The target is a bacterial thiamine pyrophosphate enzyme N-terminal TPP-binding domain-containing protein.

Target sequence: MKREVAAEIVDSLKEAGVDFVATLTEANLHDLVIALGEDPAIHHVPVTREEEGIGVCAGAYLGGKKPAMVMMNAGFLLSANAIATVCIHPGIPVLMLIGHSGGVGEENAGHATVGALTEPVLQAMHIVYEKVGRFEEIRPAVRDSQTLARSSRRPTAIVLNKQALR

Starting nanobody, numbered sequentially along the chain: EVQLVESGGGLVQPGGSLTLSCAASGFTFSRYAMAWYRQAPGKKRELVAGIITAGSAVYADSVKGRFTISRDNAKNSVYLQMNSLRAEDTAVYYCAAEELVSGHFHPQKEYWGQGTLVTVSS

Co-folded model of the target and the binder:
Amino acid sequence: MKREVAAEIVDSLKEAGVDFVATLTEANLHDLVIALGEDPAIHHVPVTREEEGIGVCAGAYLGGKKPAMVMMNAGFLLSANAIATVCIHPGIPVLMLIGHSGGVGEENAGHATVGALTEPVLQAMHIVYEKVGRFEEIRPAVRDSQTLARSSRRPTAIVLNKQALR
Amino acid sequence: EVQLVESGGGLVQPGGSLTLSCAASGFTFSRYAMAWYRQAPGKKRELVAGIITAGSAVYADSVKGRFTISRDNAKNSVYLQMNSLRAEDTAVYYCAAEELVSGHFHPQKEYWGQGTLVTVSS
């Protein structure tokens, strides 16, 4: 992820009123994790498991924060039950930024199933989501998705085409 | 040691049915997406169906409505019910497991079975 993209994501989150962000602590999100850690307006909590991040975001909302969760699509799929029981059932709005890998053009043979399952699982969970593939789409997608999450009291998602945003 | 052991392949007539089974061991089954792939002679290996622990599934367009993937998390097993079989379904079918952790965090693990042959005679 380019530094310019990471900065735009952080600025977009702040503009949308997000003040708490949980992230997976590792390399795919490196520039974004750095940008979040450097911003005094955001309480950044790096986690080691995506399910933990979902729980921490739900707790932050109940404590008066406006949370977002940043993860890869494999982590979203792993966390589907936690999202349903911790966020969807109790009506907790968490904006989810989901990095997408394993789509068309993926060179790693092991990611095709994860890539193919991401959108069908979002649809089966009735999570409203937007796909973002261009830099100029980031800010309106973050704004609109956060607005919808809070007004509907449900999680919403942004699927970032990681290859297009490099 | 990780093992994926397929069974249930064989010879079947067009319009017939088969159930493929895959028994998994040596890894935390709930942390993996399970899938069936197939490879016909002279063709690339293709995804047939995939399923996550929560039960949500995806299918190749060529098999939608005819094939059903399921998983039994208590038995660490995944199944492919194949109905209305056609000659073009003839292939070696592979069970696969794909890790559901952040792939860019560390090398994402994947495991493959040895395959089971399905022949649909025309």

The structures and binding outcomes here are all predictions, with no experimental measurements behind them.

The first mutant carries E110K in the binder's CDR3, and predicted affinity rises. The starting design has no well-defined placement on the target, whereas this one settles into a pose with K110 lying against target G110. No salt bridge appears, so the benefit may come from removing an unfavorable negative charge as much as from the lysine's own contact. This mutant becomes the running best.

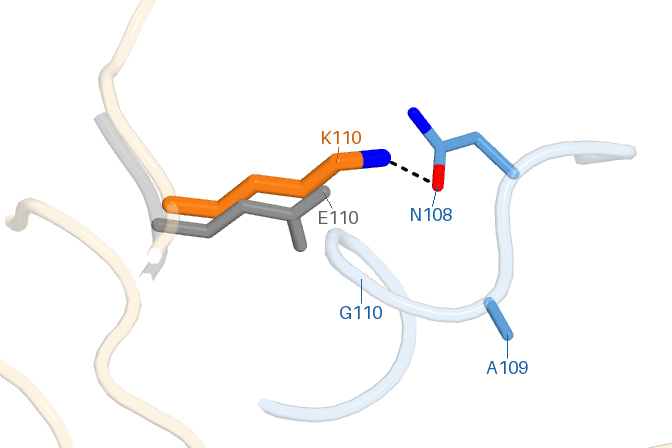
E110K beside target N108, A109 and G110, with the old side chain in gray, the new one in orange and target residues in blue. The close-ups each come from a single predicted structure, whose polar contacts are dashed; only those that persist from model to model count as bonds in the text.

With S102D, also in CDR3, predicted affinity falls. The serine hydrogen-bonds to target E26 and E50, and with aspartate the binder can no longer be placed reliably. The likely reason is electrostatic: a hydroxyl can donate a hydrogen bond to a glutamate, while a carboxylate repels it. Serine stays.

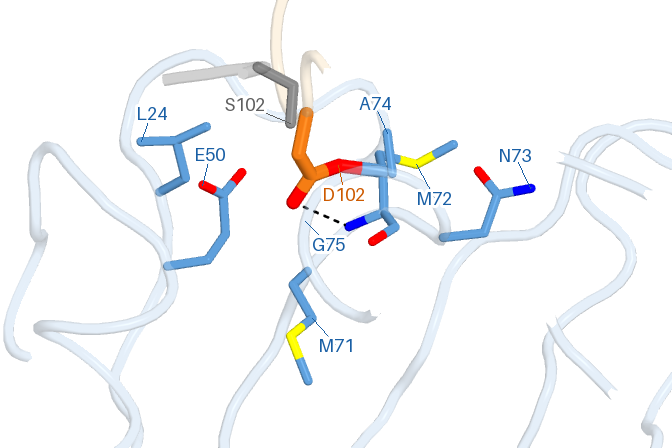
S102D with target L24, E50 and the stretch from M71 to G75.

S30I, in CDR1, makes predicted affinity fall sharply. The serine only grazes target L78, yet the isoleucine mutant has no dependable pose. So slight a contact does not explain so large a loss. A bulky, β-branched residue might disturb the loop's conformation, but that is conjecture.

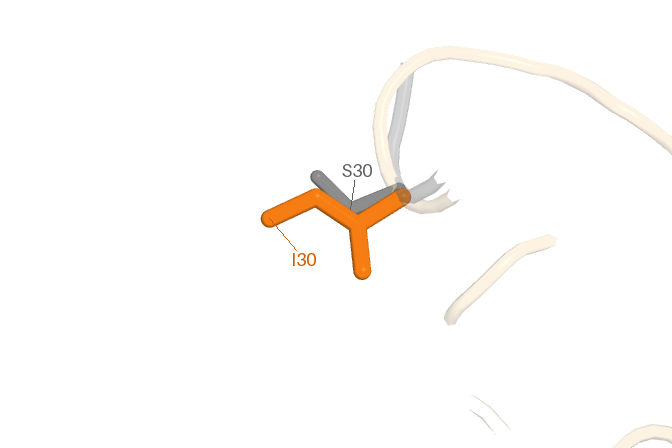
S30I laid onto the earlier design's pose, with no target residue close enough to draw.

Predicted affinity rises with I52L in CDR2. The isoleucine rests on target L77 and V121; the leucine keeps only L77, and the binder shifts. Binder Y37 now meets target G110, binder L47 meets target L117, and binder V58 reaches target V121. In exchange, binder A35 leaves target T113, and Y37 gives up its hydrogen bonds to the backbone of target A109 and T113. Moving the side chain's branch outward by a carbon seems to let the neighboring residues seat better on this hydrophobic surface. I52L joins E110K in the running best.

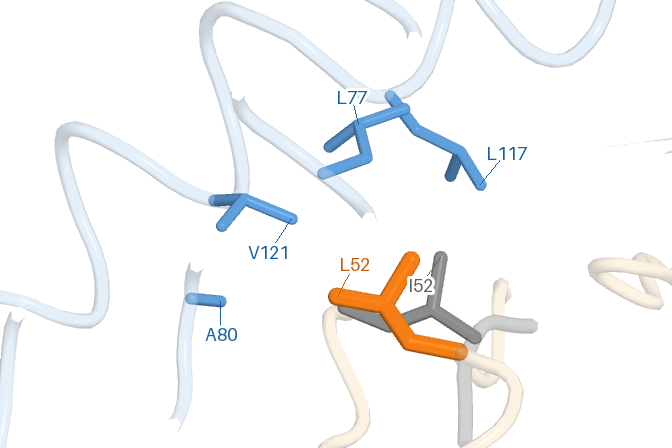
I52L among target L77, A80, L117 and V121.

The next mutant, G50E in CDR2, brings a steep fall in predicted affinity. The glycine just brushes target L117, and with glutamate no clear binding mode remains. There is probably little room for a side chain here, and burying a carboxylate beside a leucine would add the cost of stripping away its water.

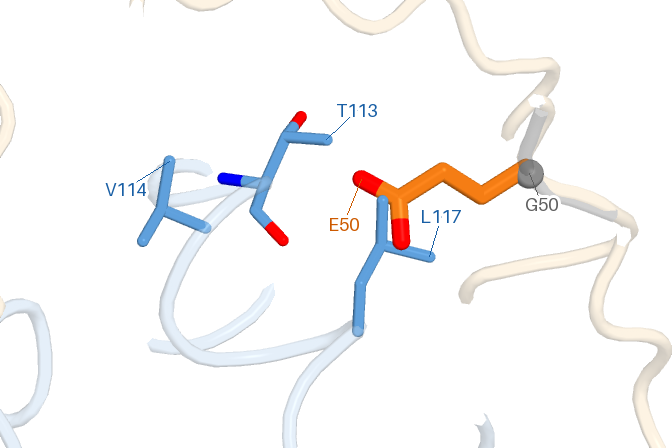
G50E laid onto the earlier design's pose, near target T113, V114 and L117.

Back in CDR3, G103S lowers predicted affinity. The glycine skims target L24, T25, E26 and E50, while the serine makes similarly faint contact with target E26 and M72. It gains no hydrogen bond in return for the added bulk. Glycine may allow a backbone shape or a close approach that suits this part of the loop, and it is retained.

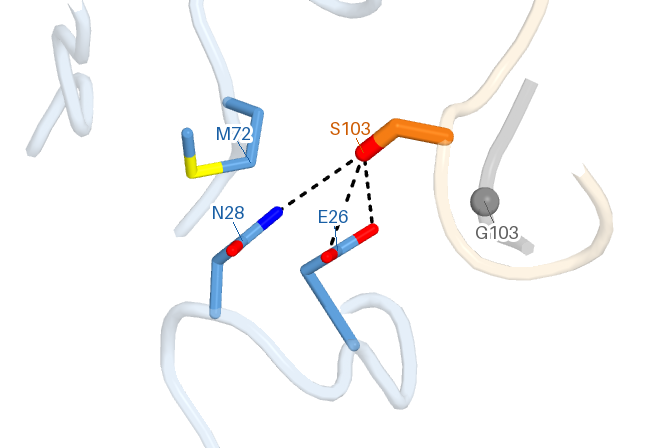
G103S with the old binder laid onto the new pose, showing target E26, N28 and M72.

L100I changes another CDR3 residue, and predicted affinity drops a long way. The leucine nestles against target L77 and L78, but its isomer leaves the binder without a settled position. Since the two are similarly hydrophobic, shape is the likely issue: isoleucine carries its bulk nearer the backbone and may fill this spot poorly.

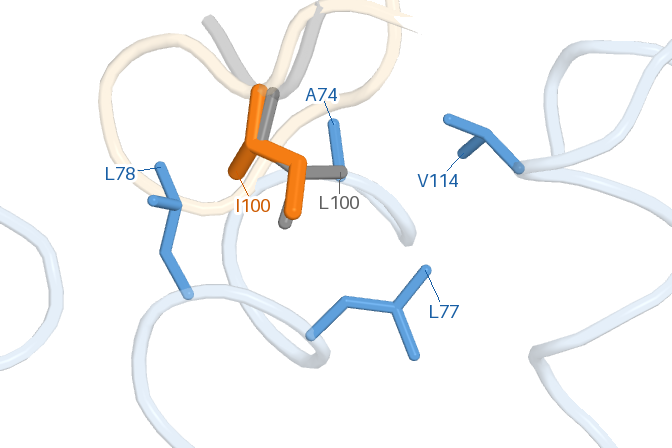
L100I laid onto the earlier design's pose, with target A74, L77, L78 and V114.

Predicted affinity also falls heavily with E98D in CDR3. The glutamate lies along target A112, T113 and V114 and hydrogen-bonds to the backbone of T113 and V114. The aspartate mutant yields no trustworthy complex. Its charge is the same, but with one methylene fewer it presumably cannot reach those backbone amides while the rest of the interface stays seated.

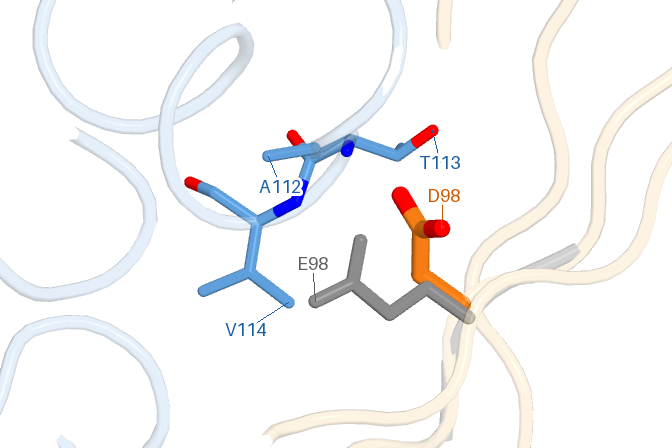
E98D laid onto the earlier design's pose, beside target A112, T113 and V114.

When V58Y is made in CDR2, predicted affinity falls sharply. The valine sits against P120 and V121 on a target helix, and with tyrosine the docking becomes uncertain. This looks like a close-fitting contact that takes a compact aliphatic group and has no space for an aromatic ring.

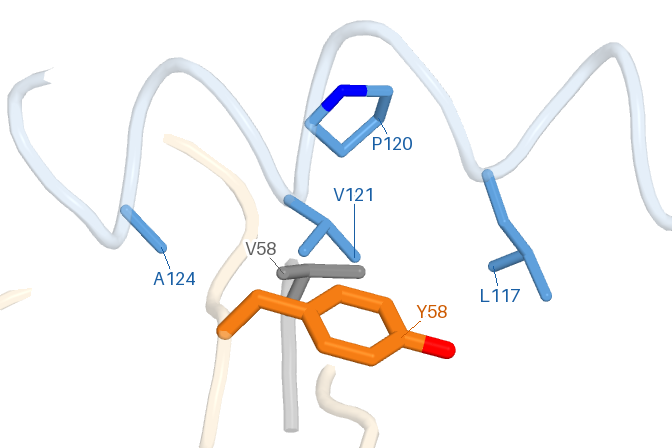
V58Y facing target L117, P120, V121 and A124.

L52P, in the same loop, produces a large fall in predicted affinity. The leucine leans on target L77, while the proline mutant has no well-defined pose. Proline lacks leucine's reach, restricts the backbone and removes an amide hydrogen, so it may spoil both the contact and the local structure of CDR2. The running best keeps leucine.

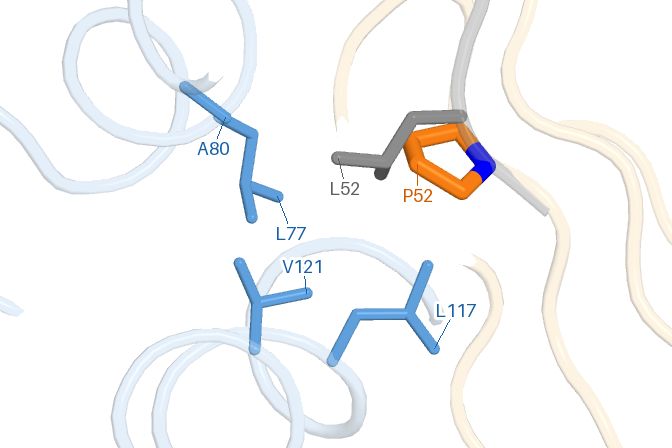
L52P laid onto the earlier design's pose, among target L77, A80, L117 and V121.

With Q108R in CDR3, predicted affinity rises. The glutamine only glances off target A74 and V114, whereas the arginine makes firm contact with A74. Elsewhere, binder Y37 loses target G110 and binder F105 loses target A27. The arginine forms no salt bridge to the target, so its long side chain may be helping mainly through packing. Q108R is carried forward with E110K and I52L.

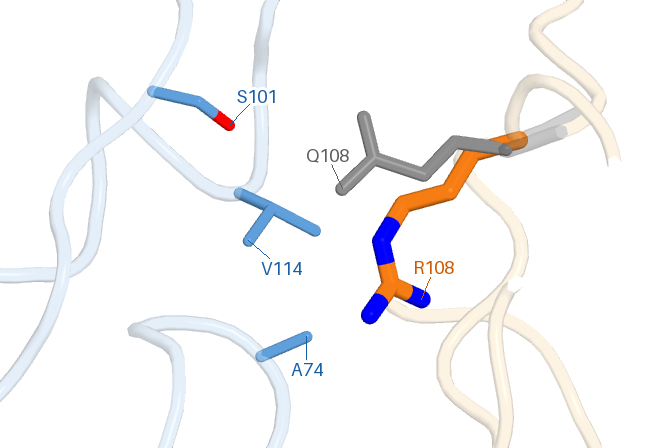
Q108R near target A74, S101 and V114.

L100A sends predicted affinity steeply down. In the running best, this CDR3 leucine covers target A74, L77 and L78; cut back to a methyl group, it leaves the binder with no reliable placement. Taken with L100I, this suggests that the patch needs both the volume and the shape of leucine.

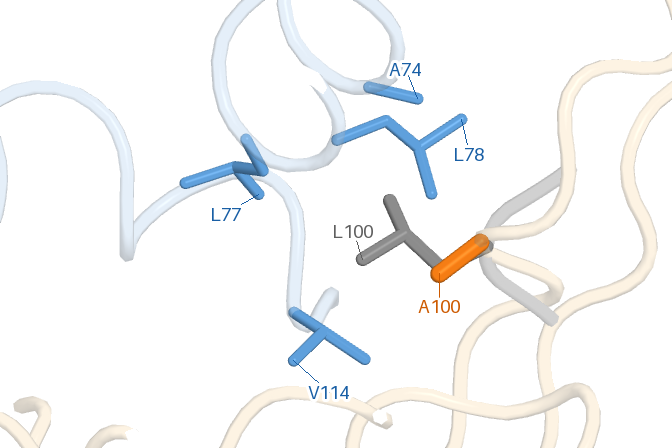
L100A opposite target A74, L77, L78 and V114.

The CDR2 edit L52F likewise causes a large fall in predicted affinity. Where leucine rests on target L77, phenylalanine gives no convincing arrangement of the complex. Hydrophobicity alone is apparently not enough, and the broad, rigid ring probably takes more room than the position offers.

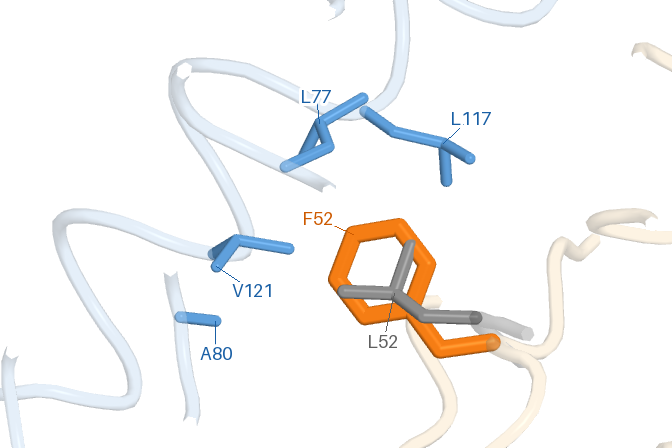
L52F with target L77, A80, L117 and V121.

For V58L, also in CDR2, predicted affinity falls markedly. Leucine contacts target P120 and V121 just as valine does, and binder F105 even picks up target T25, E26 and A27. The contacts therefore do not account for the loss. Together with V58Y, though, the result suggests that this position tolerates little beyond valine's size, and valine stays.

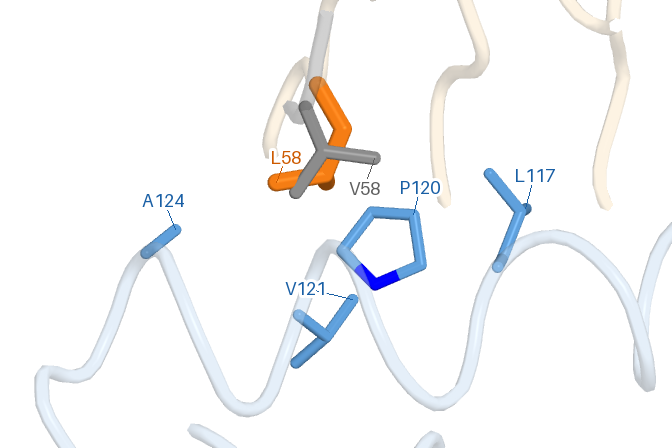
V58L alongside target L117, P120, V121 and A124.

S56L, nearby in CDR2, raises predicted affinity. The serine's hydrogen bond to target N81 gives way to a nonpolar contact between the leucine and target M125. Binder L52 also reaches target V121, and binder S102 comes up against target R49. A hydrogen bond that competes with water is often worth little, so extending the hydrophobic interface is plausibly the better bargain. The running best now includes S56L.

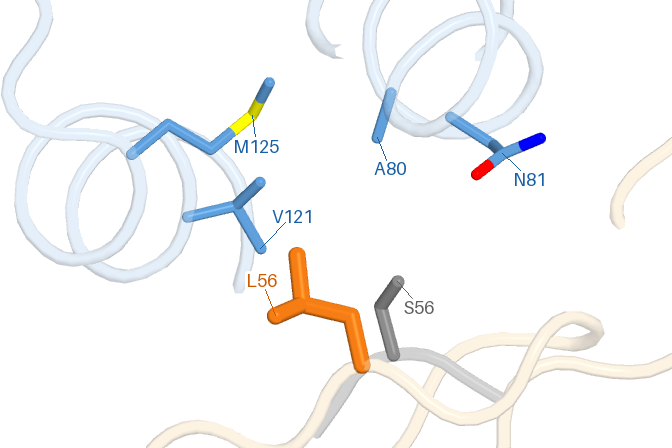
S56L near target A80, N81, V121 and M125.

Predicted affinity falls with H104P in CDR3. The histidine lightly touches target E26, and the proline is just as marginal against target T25. The more telling change is at binder S102, which loses both its contact with target R49 and its hydrogen bond to target E50, although binder Y37 regains target G110. Proline may bend the loop enough to draw the serine out of place.

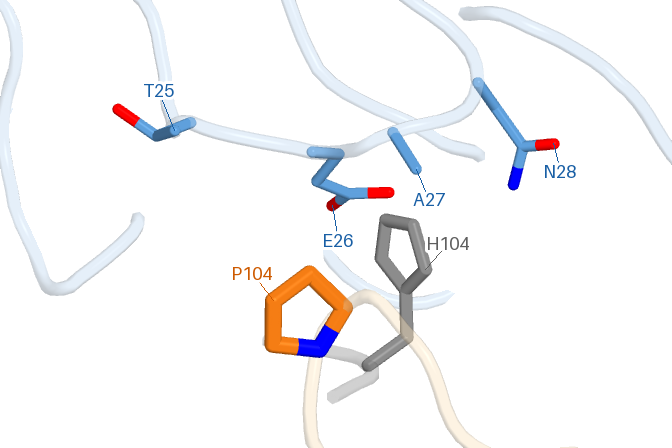
H104P beside target T25, E26, A27 and N28.

With L52Y in CDR2, predicted affinity falls far. The tyrosine keeps leucine's contacts with target L77 and V121, adds target L117 and hydrogen-bonds to the L77 backbone, but the whole binder shifts. Binder A35 gains target T113, and binder Y37 gains target A112 and a hydrogen bond to the T113 backbone. Meanwhile binder L47 comes off target A116 and L117, and binder L56 comes off target M125. As with phenylalanine, the ring seems too large, here making its own contacts at the expense of its neighbors' hydrophobic packing.

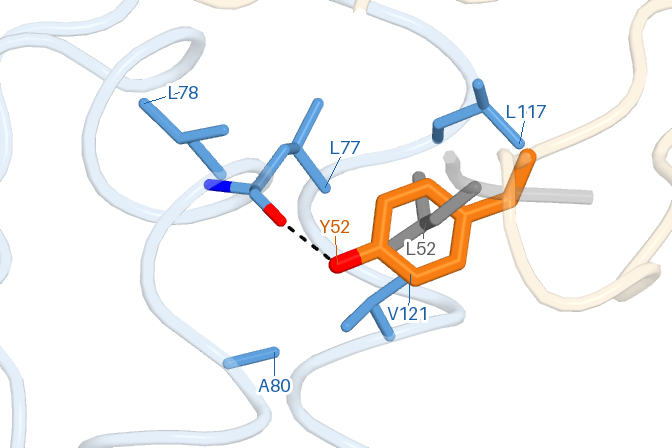
L52Y among target L77, L78, A80, L117 and V121.

H104S, in CDR3, leaves predicted affinity essentially unchanged. The serine hydrogen-bonds to target E26, which the histidine only brushes, while binder S102 loses its contact with target R49. Unlike proline, serine here preserves the bond from binder S102 to target E50, which may be why it is tolerated. The running best keeps histidine.

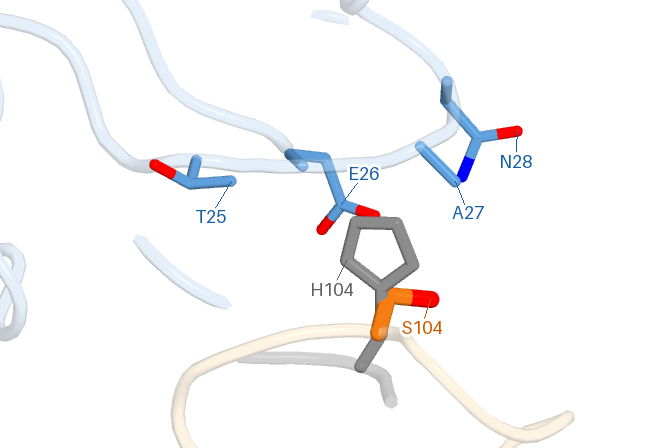
H104S next to target T25, E26, A27 and N28.

The best design overall combines I52L, S56L, Q108R and E110K. Its predicted affinity is far above that of the starting nanobody, and its modelled interface is well defined.

Its sequence: EVQLVESGGGLVQPGGSLTLSCAASGFTFSRYAMAWYRQAPGKKRELVAGILTAGLAVYADSVKGRFTISRDNAKNSVYLQMNSLRAEDTAVYYCAAEELVSGHFHPRKKYWGQGTLVTVSS

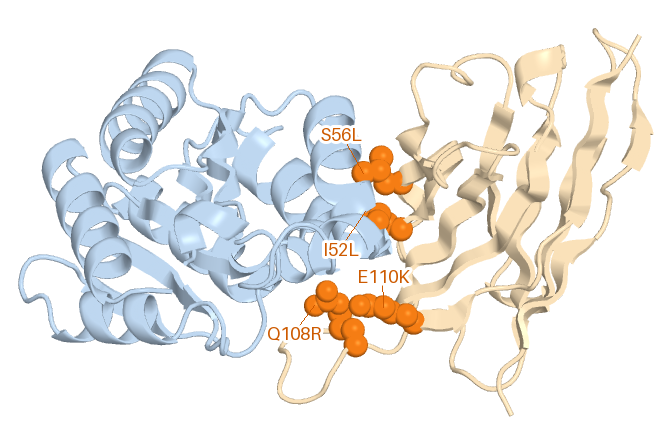
The whole final complex, with the target in pale blue, the binder in pale orange and the side chains that differ from the start as orange spheres.

Against this target, the predictions favor aliphatic side chains fitted closely to a hydrophobic, largely helical surface. Binder L100 covers target A74, L77 and L78, and binder L52 bridges target L77 and V121. Binder V58 sits on target P120 and V121, binder L56 reaches target M125, and the binder's framework L47 lies on target A116 and L117. Shape appears to matter as much as hydrophobicity, since leucine is preferred to isoleucine at binder positions 52 and 100, and valine to leucine at 58.

Around that core, the models favor precisely placed polar groups. The binder does best with a full-length glutamate at 98 for the backbone of target T113 and V114, and with a small hydrogen-bond donor at 102 for target E50, while its framework Y37 hydrogen-bonds to target T113. Long, basic side chains are preferred at binder positions 108 and 110, although neither forms a salt bridge to the target: R108 lies against target A74, and K110 is not among the final design's main contacts. Binder position 104 accepts either histidine or serine.

The changes to avoid in the binder, by these predictions, are aromatic rings at 52 or 58, proline at 52 or 104, acidic residues at 50 or 102, shorter side chains at 98 or 100, and isoleucine at 30. The glycines at 50 and 103 are best kept. An edit that adds contacts of its own can still lower predicted affinity, so each is best judged by how the whole interface sits afterward.